Designing a minibinder for a Mov34/MPN/PAD-1 family protein

The target is a Mov34/MPN/PAD-1 family protein from Pseudomonadota, possibly a single domain of it.

Target sequence: MPEQGFRFRIPGAQWQIEFCGESLRALGQHVQHGFNTVEVAGQLFTRDINGPVVRVDKVTNPVSRWARYAGVRLDLKVIQKERDRLFREGLHCLGFWHSHPEACPSPSHADLALAAEQAVASGDDFTGLIFVIIGYSPFPKGLGVWVHDGTQLWRAEHIEKQG

Starting binder: MTNRELIDLIVASEPEVFEGISEEYLDAAAEQLLKYEERGDEASVRRAFLAMLKSFKPDVGRKTLLRVLDKFEEKRREAEQ

Folding the sequences together gives this model.
């Protein structure tokens, strides 16, 4: 696999979010194609929460109950067990991802509620929750990235390489 | 005071929040806090503690989380005097 990374930043932030090789491939495996695909979800992790670049080092896909409501609902017990295990391996949870059957996704009302519930403001320097929605357009266009700072959700924009 | 001793004080002050937490988890938390503390980056230490609590108890409420975080920072300041 060619190694390539995409970086995202909310306007005015001093730090960036990076997705590279393995993380992009892992997310890409869950892109919804066609009418009858099930939305899937998981968590995002990093080995280093210190800026200026926070890398998504691991993308997980814990089982969720897709049939419940057409959307994705993460089981708290599954989330907790995964975070506990990976924290002991040196990985910090950054937030969540899930898939949409859209080319360029935007958050649903349920997505907004989840992001707000899970985000915590901790002062001027805390990033909150990273929230990713993947659509079926090729990345980076189909890779929607948001950050909830504990007060509101901000769209992170892809940073074009300038050389 | 070690980061493990600091965490133990916070856990003891919030027994309902930390019910069921394992020794292995506490050791991992102390180790990760030390990593960021050695860099001298106080913002990252705060983020690491927050990450530890949210990883242990993902359904923790905002009010409780901020209370525990404030205790962590208060005790940390006291230990450095």
């Amino acid at each position: 696999m060619p190694e390539q990374g995409f970086r995202f930043r909310i306007p005015g932030a001093q730090w960036q979010i990076e997705f590279c090789g393995e993380s992009l491939r892992a997310l890409g495996q869950h892109v919804q194609h066609g009418f009858n695909t099930v939305e899937v979800a998981g968590q995002l992790f990093t080995r280093d929460i210190n800026g200026p670049v926070v890398r998504v080092d691991k993308v997980t896909n814990p089982v969720s109950r897709w049939a419940r409501y057409a959307g994705v609902r993460l089981d708290l017990k599954v989330i907790q067990k995964e975070r506990d295990r990976l924290f002991r391996e040196g990985l910090h949870c950054l937030g969540f991802w899930h898939s949409h059957p859209e080319a360029c996704p935007s958050p649903s009302h349920a997505d907004l509620a989840l992001a707000a519930e899970q985000a915590v403001a901790s002062g001027d320097d805390f990033t909150g929750l990273i929230f990713v929605i993947i659509g079926y357009s090729p990345f980076p266009k189909g890779l929607g990235v948001w950050v909830h700072d504990g007060t509101q959700l901000w769209r992170a924009e892809h940073i074009e390489k300038q050389g | 005071m070690t980061n493990r001793e600091l965490i133990d004080l916070i856990v003891a002050s919030e027994p309902e929040v930390f019910e069921g937490i394992s020794e292995e988890y506490l050791d991992a938390a102390a180790e990760q806090l030390l990593k960021y503390e050695e860099r001298g980056d106080e913002a990252s230490v705060r983020r690491a503690f927050l990450a530890m609590l949210k990883s242990f108890k993902p359904d923790v409420g905002r009010k409780t989380l901020l209370r525990v975080l404030d205790k962590f920072e208060e005790k940390r300041r006291e230990a450095e005097q």

The site spans a target helix bearing R83 and F87, a strand bearing H92, and loops around I49 and F126. All structures and binding outcomes here are computed rather than measured. Each mutant is built on, and compared with, the best design so far. Edits always refer to binder residues.

1. In your assessment, does S44→G + R47→K damage binding? Result: It doesn't; predicted binding improves greatly. In binder helix 3, glycine gives up serine's hydrogen bond to target N50. Lysine keeps arginine's packing on target I49 and F126 and hydrogen-bonds to N50 and T127. Binder R39 and D41 also gain bonds to N50, so smaller side chains may let this loop settle closer. Both edits carry forward.

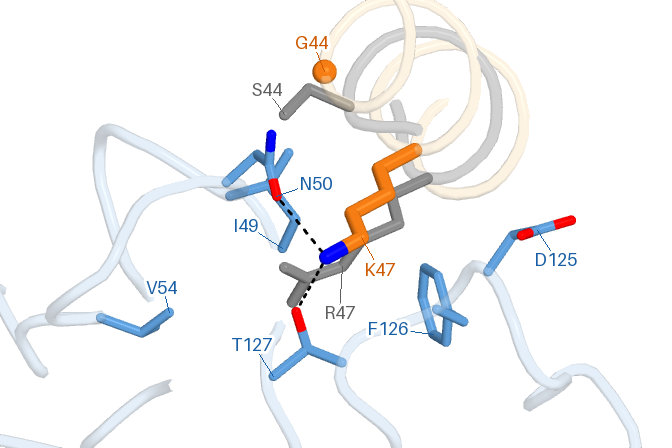
R47→K and S44→G (old side chains gray, new orange) beside target I49, N50, F126 and T127 (blue). Only one of the repeated predictions is pictured each time, with dashes for its possible hydrogen bonds; the text goes by what most predictions agree on, which may be fewer bonds.

2. Does M52→Y + P58→Q disrupt association with the target? Result: Yes, predicted association is severely disrupted. Previously, M52 in helix 3 lay against target F87, and loop residue P58 against target I79 and Q80. The mutant has no reliable placement. Adding a hydroxyl at a greasy contact or losing proline's rigidity could be responsible.

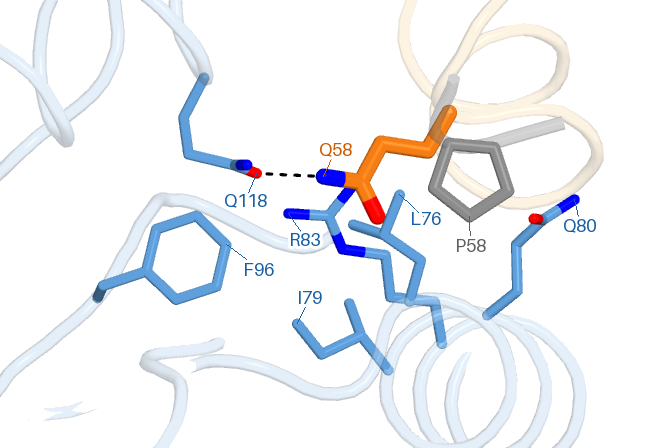
P58→Q near target I79, Q80 and R83.

3. What verdict would you give Y36→E + K47→Y? Result: Unfavourable; predicted binding drops sharply. Y36 in helix 2 touched target I49 and hydrogen-bonded to its backbone, while binder K47 engaged target N50 and F126. The new arrangement is uncertain, but glutamate may be repelled by target D48, and tyrosine may not fit lysine's space.

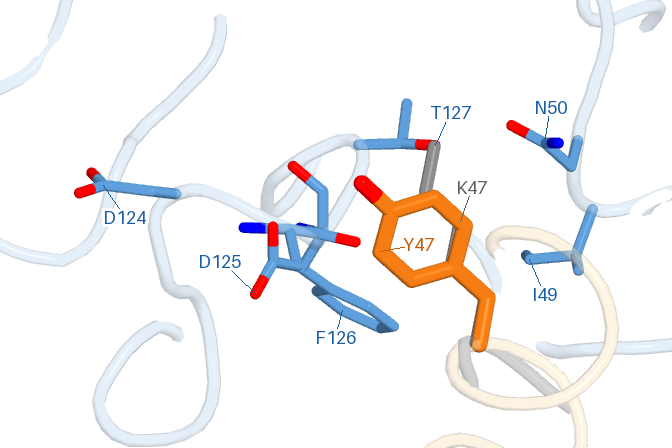
K47→Y, laid onto the earlier design's pose, near target I49, N50 and F126.

4. Does Y25→L + L66→R weaken binding? Result: No, it is predicted to strengthen it greatly. In helix 2, leucine keeps tyrosine's contact with target F87 but leaves D84. Position 66 in helix 4, previously out of steady contact, now grazes target D125. Binder E24, Y36 and D59 gain packing on target R88, H92 and L76, respectively. A compact side chain and a complementary charge may both help. Both edits are kept.

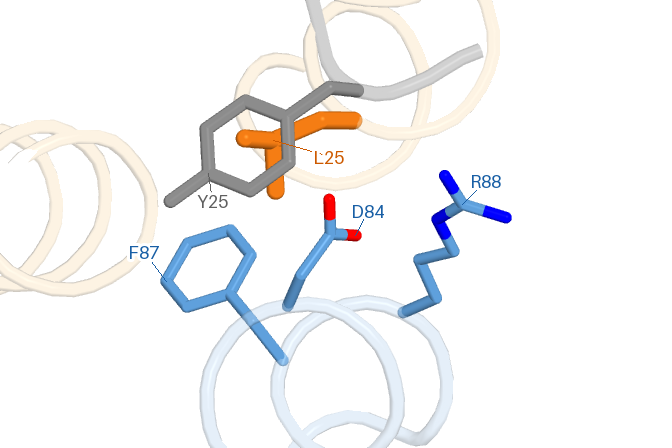
Y25→L beside target D84, F87 and R88.

5. Would you judge L25→W + M52→I + S55→Y + R66→N damaging to binding? Result: Yes; predicted binding suffers badly. Binder L25, M52 and S55 all rested on target F87, and R66 brushed target D125. With no dependable model of the complex, crowding of F87 by the new rings is only a plausible explanation.

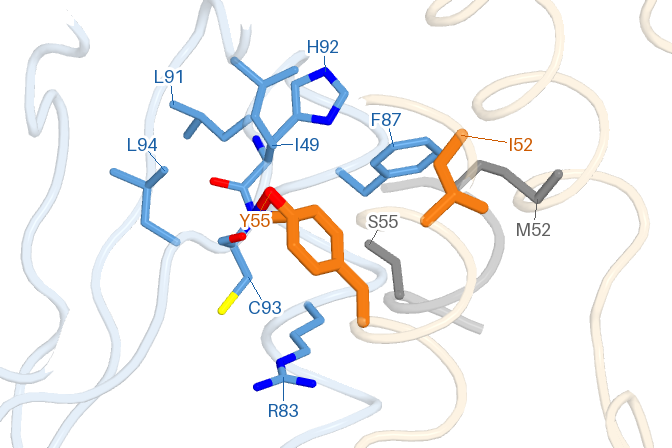
S55→Y and M52→I near target R83, F87 and H92.

6. Does K54→L + L65→A disrupt association? Result: No, predicted association is essentially unaffected. In helix 3, leucine loses lysine's hydrogen bonds to target A121 and S122 but keeps the backbone bond to R83. In helix 4, alanine skims target A121 as leucine did. Neither original side chain seems essential, but the edits are not kept.

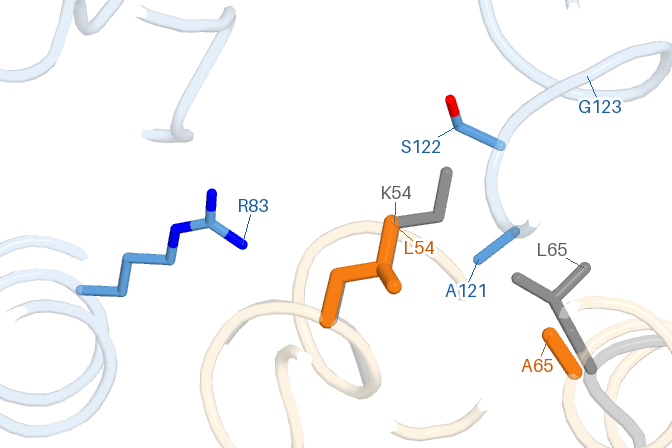
K54→L and L65→A near target R83, A121 and S122.

7. What is your verdict on L34→D + M52→F? Result: Neutral; predicted binding is flat. Position 34 in helix 2 has no lasting target contact either way. Phenylalanine takes over methionine's packing on target F87, though binder A29 loses its contact there. Position 52 apparently accepts a nonpolar ring. The best design so far stands.

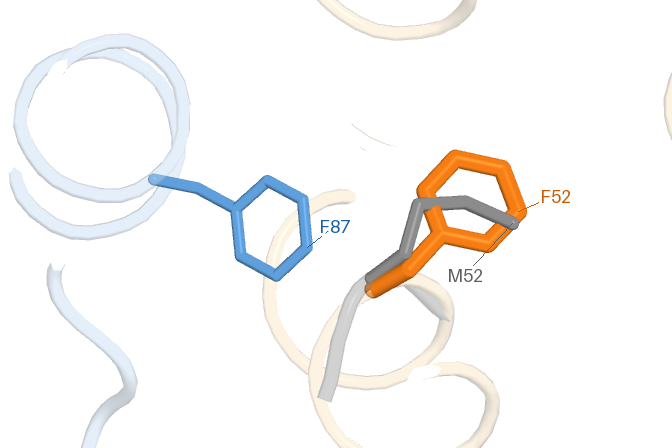
M52→F beside target F87.

8. Does S22→T + A43→S weaken binding? Result: No, predicted binding looks unaffected. Threonine in the binder's loop loses serine's hydrogen bond to target R88, suggesting that this bond is dispensable. Position 43 in helix 3 still only grazes target N50, and now D125. Neither edit is adopted.

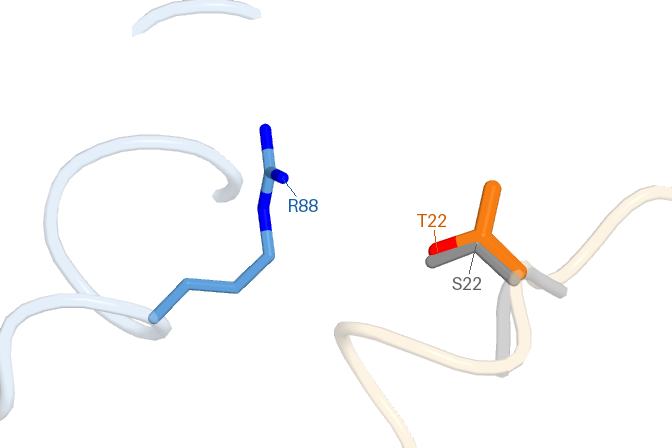
S22→T near target R88.

9. In your assessment, does K47→Y + M52→I damage binding? Result: It does; predicted binding suffers heavily. Binder K47 lay among target I49, N50, D125 and F126, and M52 against target F87. The mutant cannot be placed with confidence. Tyrosine removes a positive charge near D125, and branched isoleucine may pack poorly, but each has appeared only alongside other edits.

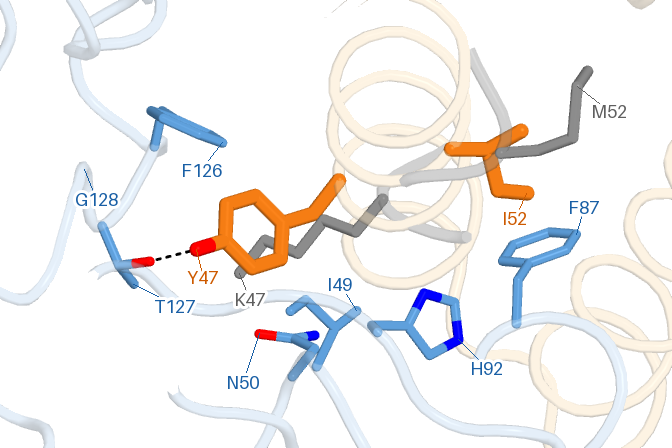
K47→Y and M52→I near target I49, N50, F87 and F126.

10. Does A51→S + M52→F + F56→H + E73→V disrupt association? Result: No, predicted association is promoted. In helix 3, serine adds a hydrogen bond to alanine's packing on target H92, F52 stays on target F87, and position 56 still just brushes target Q80. In helix 4, valine removes a negative charge near target D125. Since M52→F appeared in a neutral mutant, the new bond and reduced repulsion are likelier contributors. All four edits carry forward.

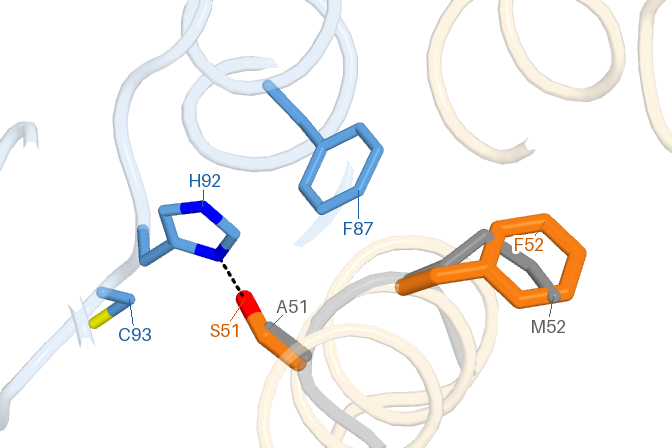
A51→S and M52→F beside target F87 and H92.

11. What verdict does K47→Y + A48→Y deserve? Result: Unfavourable; predicted binding falls steeply. Lysine's bond to target N50 and packing near F126 give way to an unresolved interface. Neighbouring binder A48 lightly touched target I49, F87 and H92, where a large ring may not fit. Every mutant with Y47 so far has fared poorly, making it a suspect.

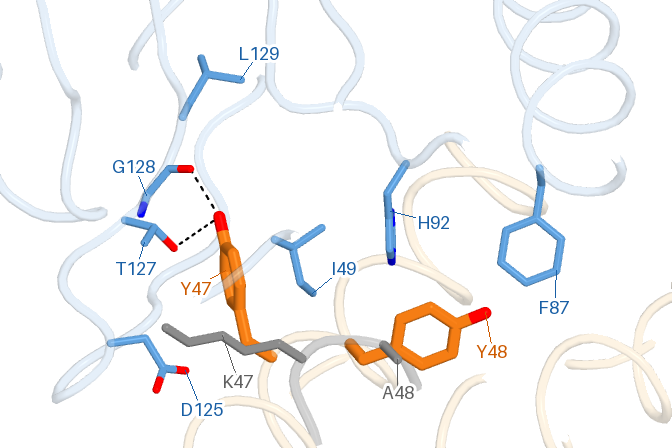
K47→Y and A48→Y near target I49, F87, H92 and D125.

12. Does A28→M + K54→T + S55→T + R62→F weaken binding? Result: Yes, greatly, according to the prediction. M28 in helix 2 keeps alanine's contacts with target F87 and R88, and T54 keeps the backbone bond to target R83. F62 in helix 4 leans on target A121, which arginine only grazed. However, T55 loses serine's contact with F87, and binder Q32 and P58 leave target F87 and I79. Despite new polar contacts elsewhere, added bulk may unseat the binder.

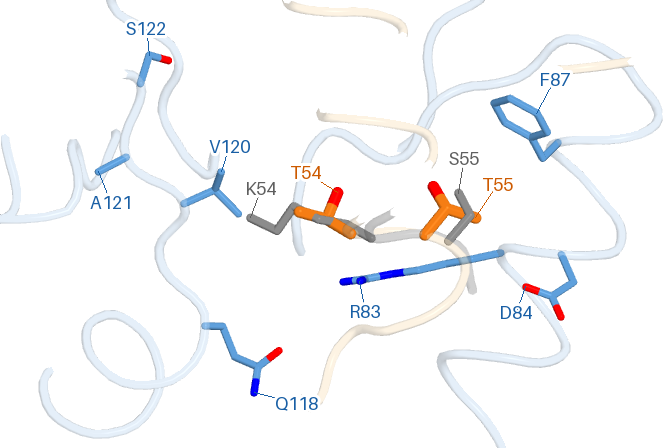
S55→T and K54→T near target R83, F87 and A121.

13. Would you judge P15→A + E42→D + R46→K + V60→I damaging to binding? Result: No; predicted binding is stable. Positions 15, in a loop, and 42, in helix 3, still lack steady target contacts. Loop residue 60 now just reaches target V120. Lysine in helix 3 preserves arginine's salt bridge with target D125, so either positive side chain seems adequate. These edits are not retained.

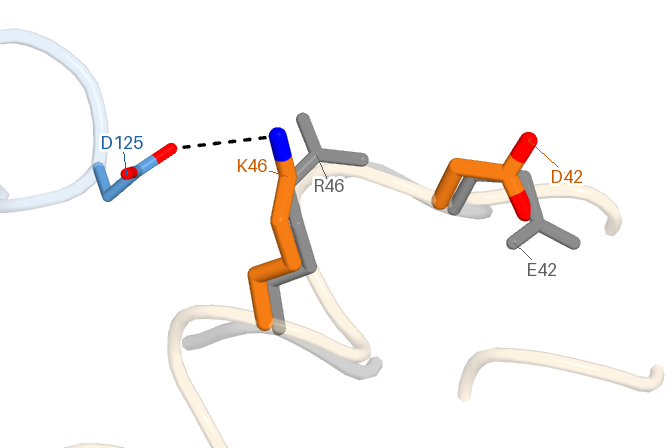
R46→K and E42→D near target D125.

14. Does Q32→Y + V60→M + R62→Y + R66→H disrupt association? Result: Yes, predicted association is weaker. In helix 2, tyrosine trades glutamine's hydrogen bond to target H92 for bonds to the backbone of F87 and G90. M60 makes no steady contact, Y62 settles against target V120, and H66 shifts from target D125 toward G123. Losing the H92 bond or the arginines' charge may outweigh the added packing.

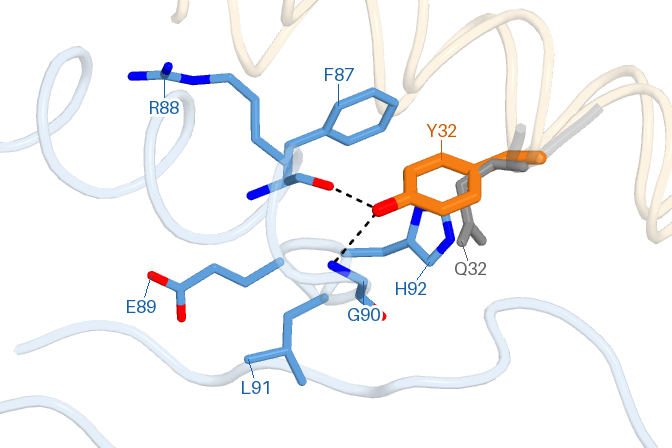
Q32→Y beside target F87, G90 and H92.

15. What verdict would you give R46→K + S55→K? Result: Unfavourable; predicted binding goes far down. K46 maintains the salt bridge with target D125, as in mutant 13, which points suspicion at position 55. There lysine abandons serine's packing on target R83 and F87, instead touching C93 and making a backbone bond to R83. A long, positive side chain probably fits badly beside that arginine.

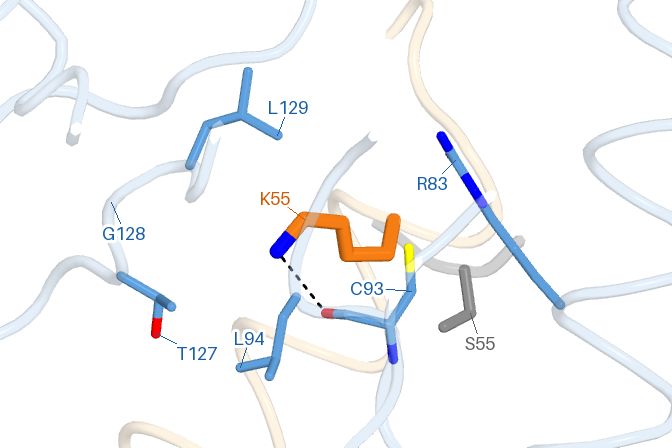
S55→K, with the old binder laid onto the new pose, near target R83 and C93.

The best design overall is mutant 10, which includes the edits of mutants 1 and 4. It has a confidently modelled interface and is predicted to bind far better than the start.

Final binder: MTNRELIDLIVASEPEVFEGISEELLDAAAEQLLKYEERGDEAGVRKAFLSFLKSHKPDVGRKTLRRVLDKFVEKRREAEQ

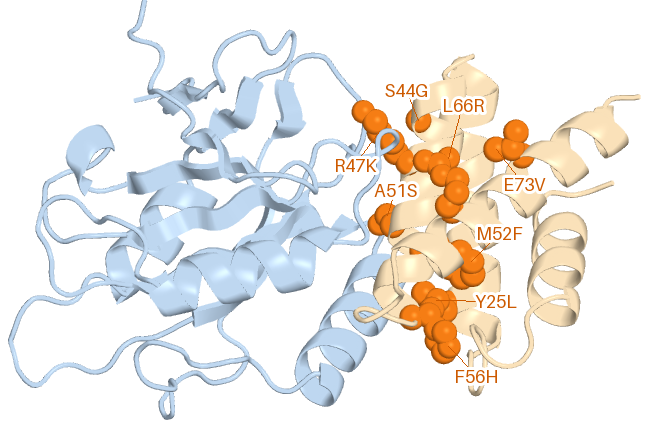
The final complex, with the target pale blue, the binder pale orange and side chains that differ from the start as orange spheres.

What does this target want? The predictions favor a close fit around target F87, with leucine at binder position 25, methionine or phenylalanine at 52, and small residues at 28 and 55. Target H92 suits hydrogen-bonding partners, here binder Q32 and S51. For the target's I49 and N50 loop, they favor binder G44 and K47, supported by Y36, R39 and D41. Near target D125, they favor positive side chains at binder 46 and 66 and no acid at 73. Binder P58 covers target I79 and Q80.

The predictions disfavor mutants with tyrosine at binder 47, isoleucine at 52, or anything larger than serine at 55. Because edits always came in groups, these preferences are inferences rather than isolated effects.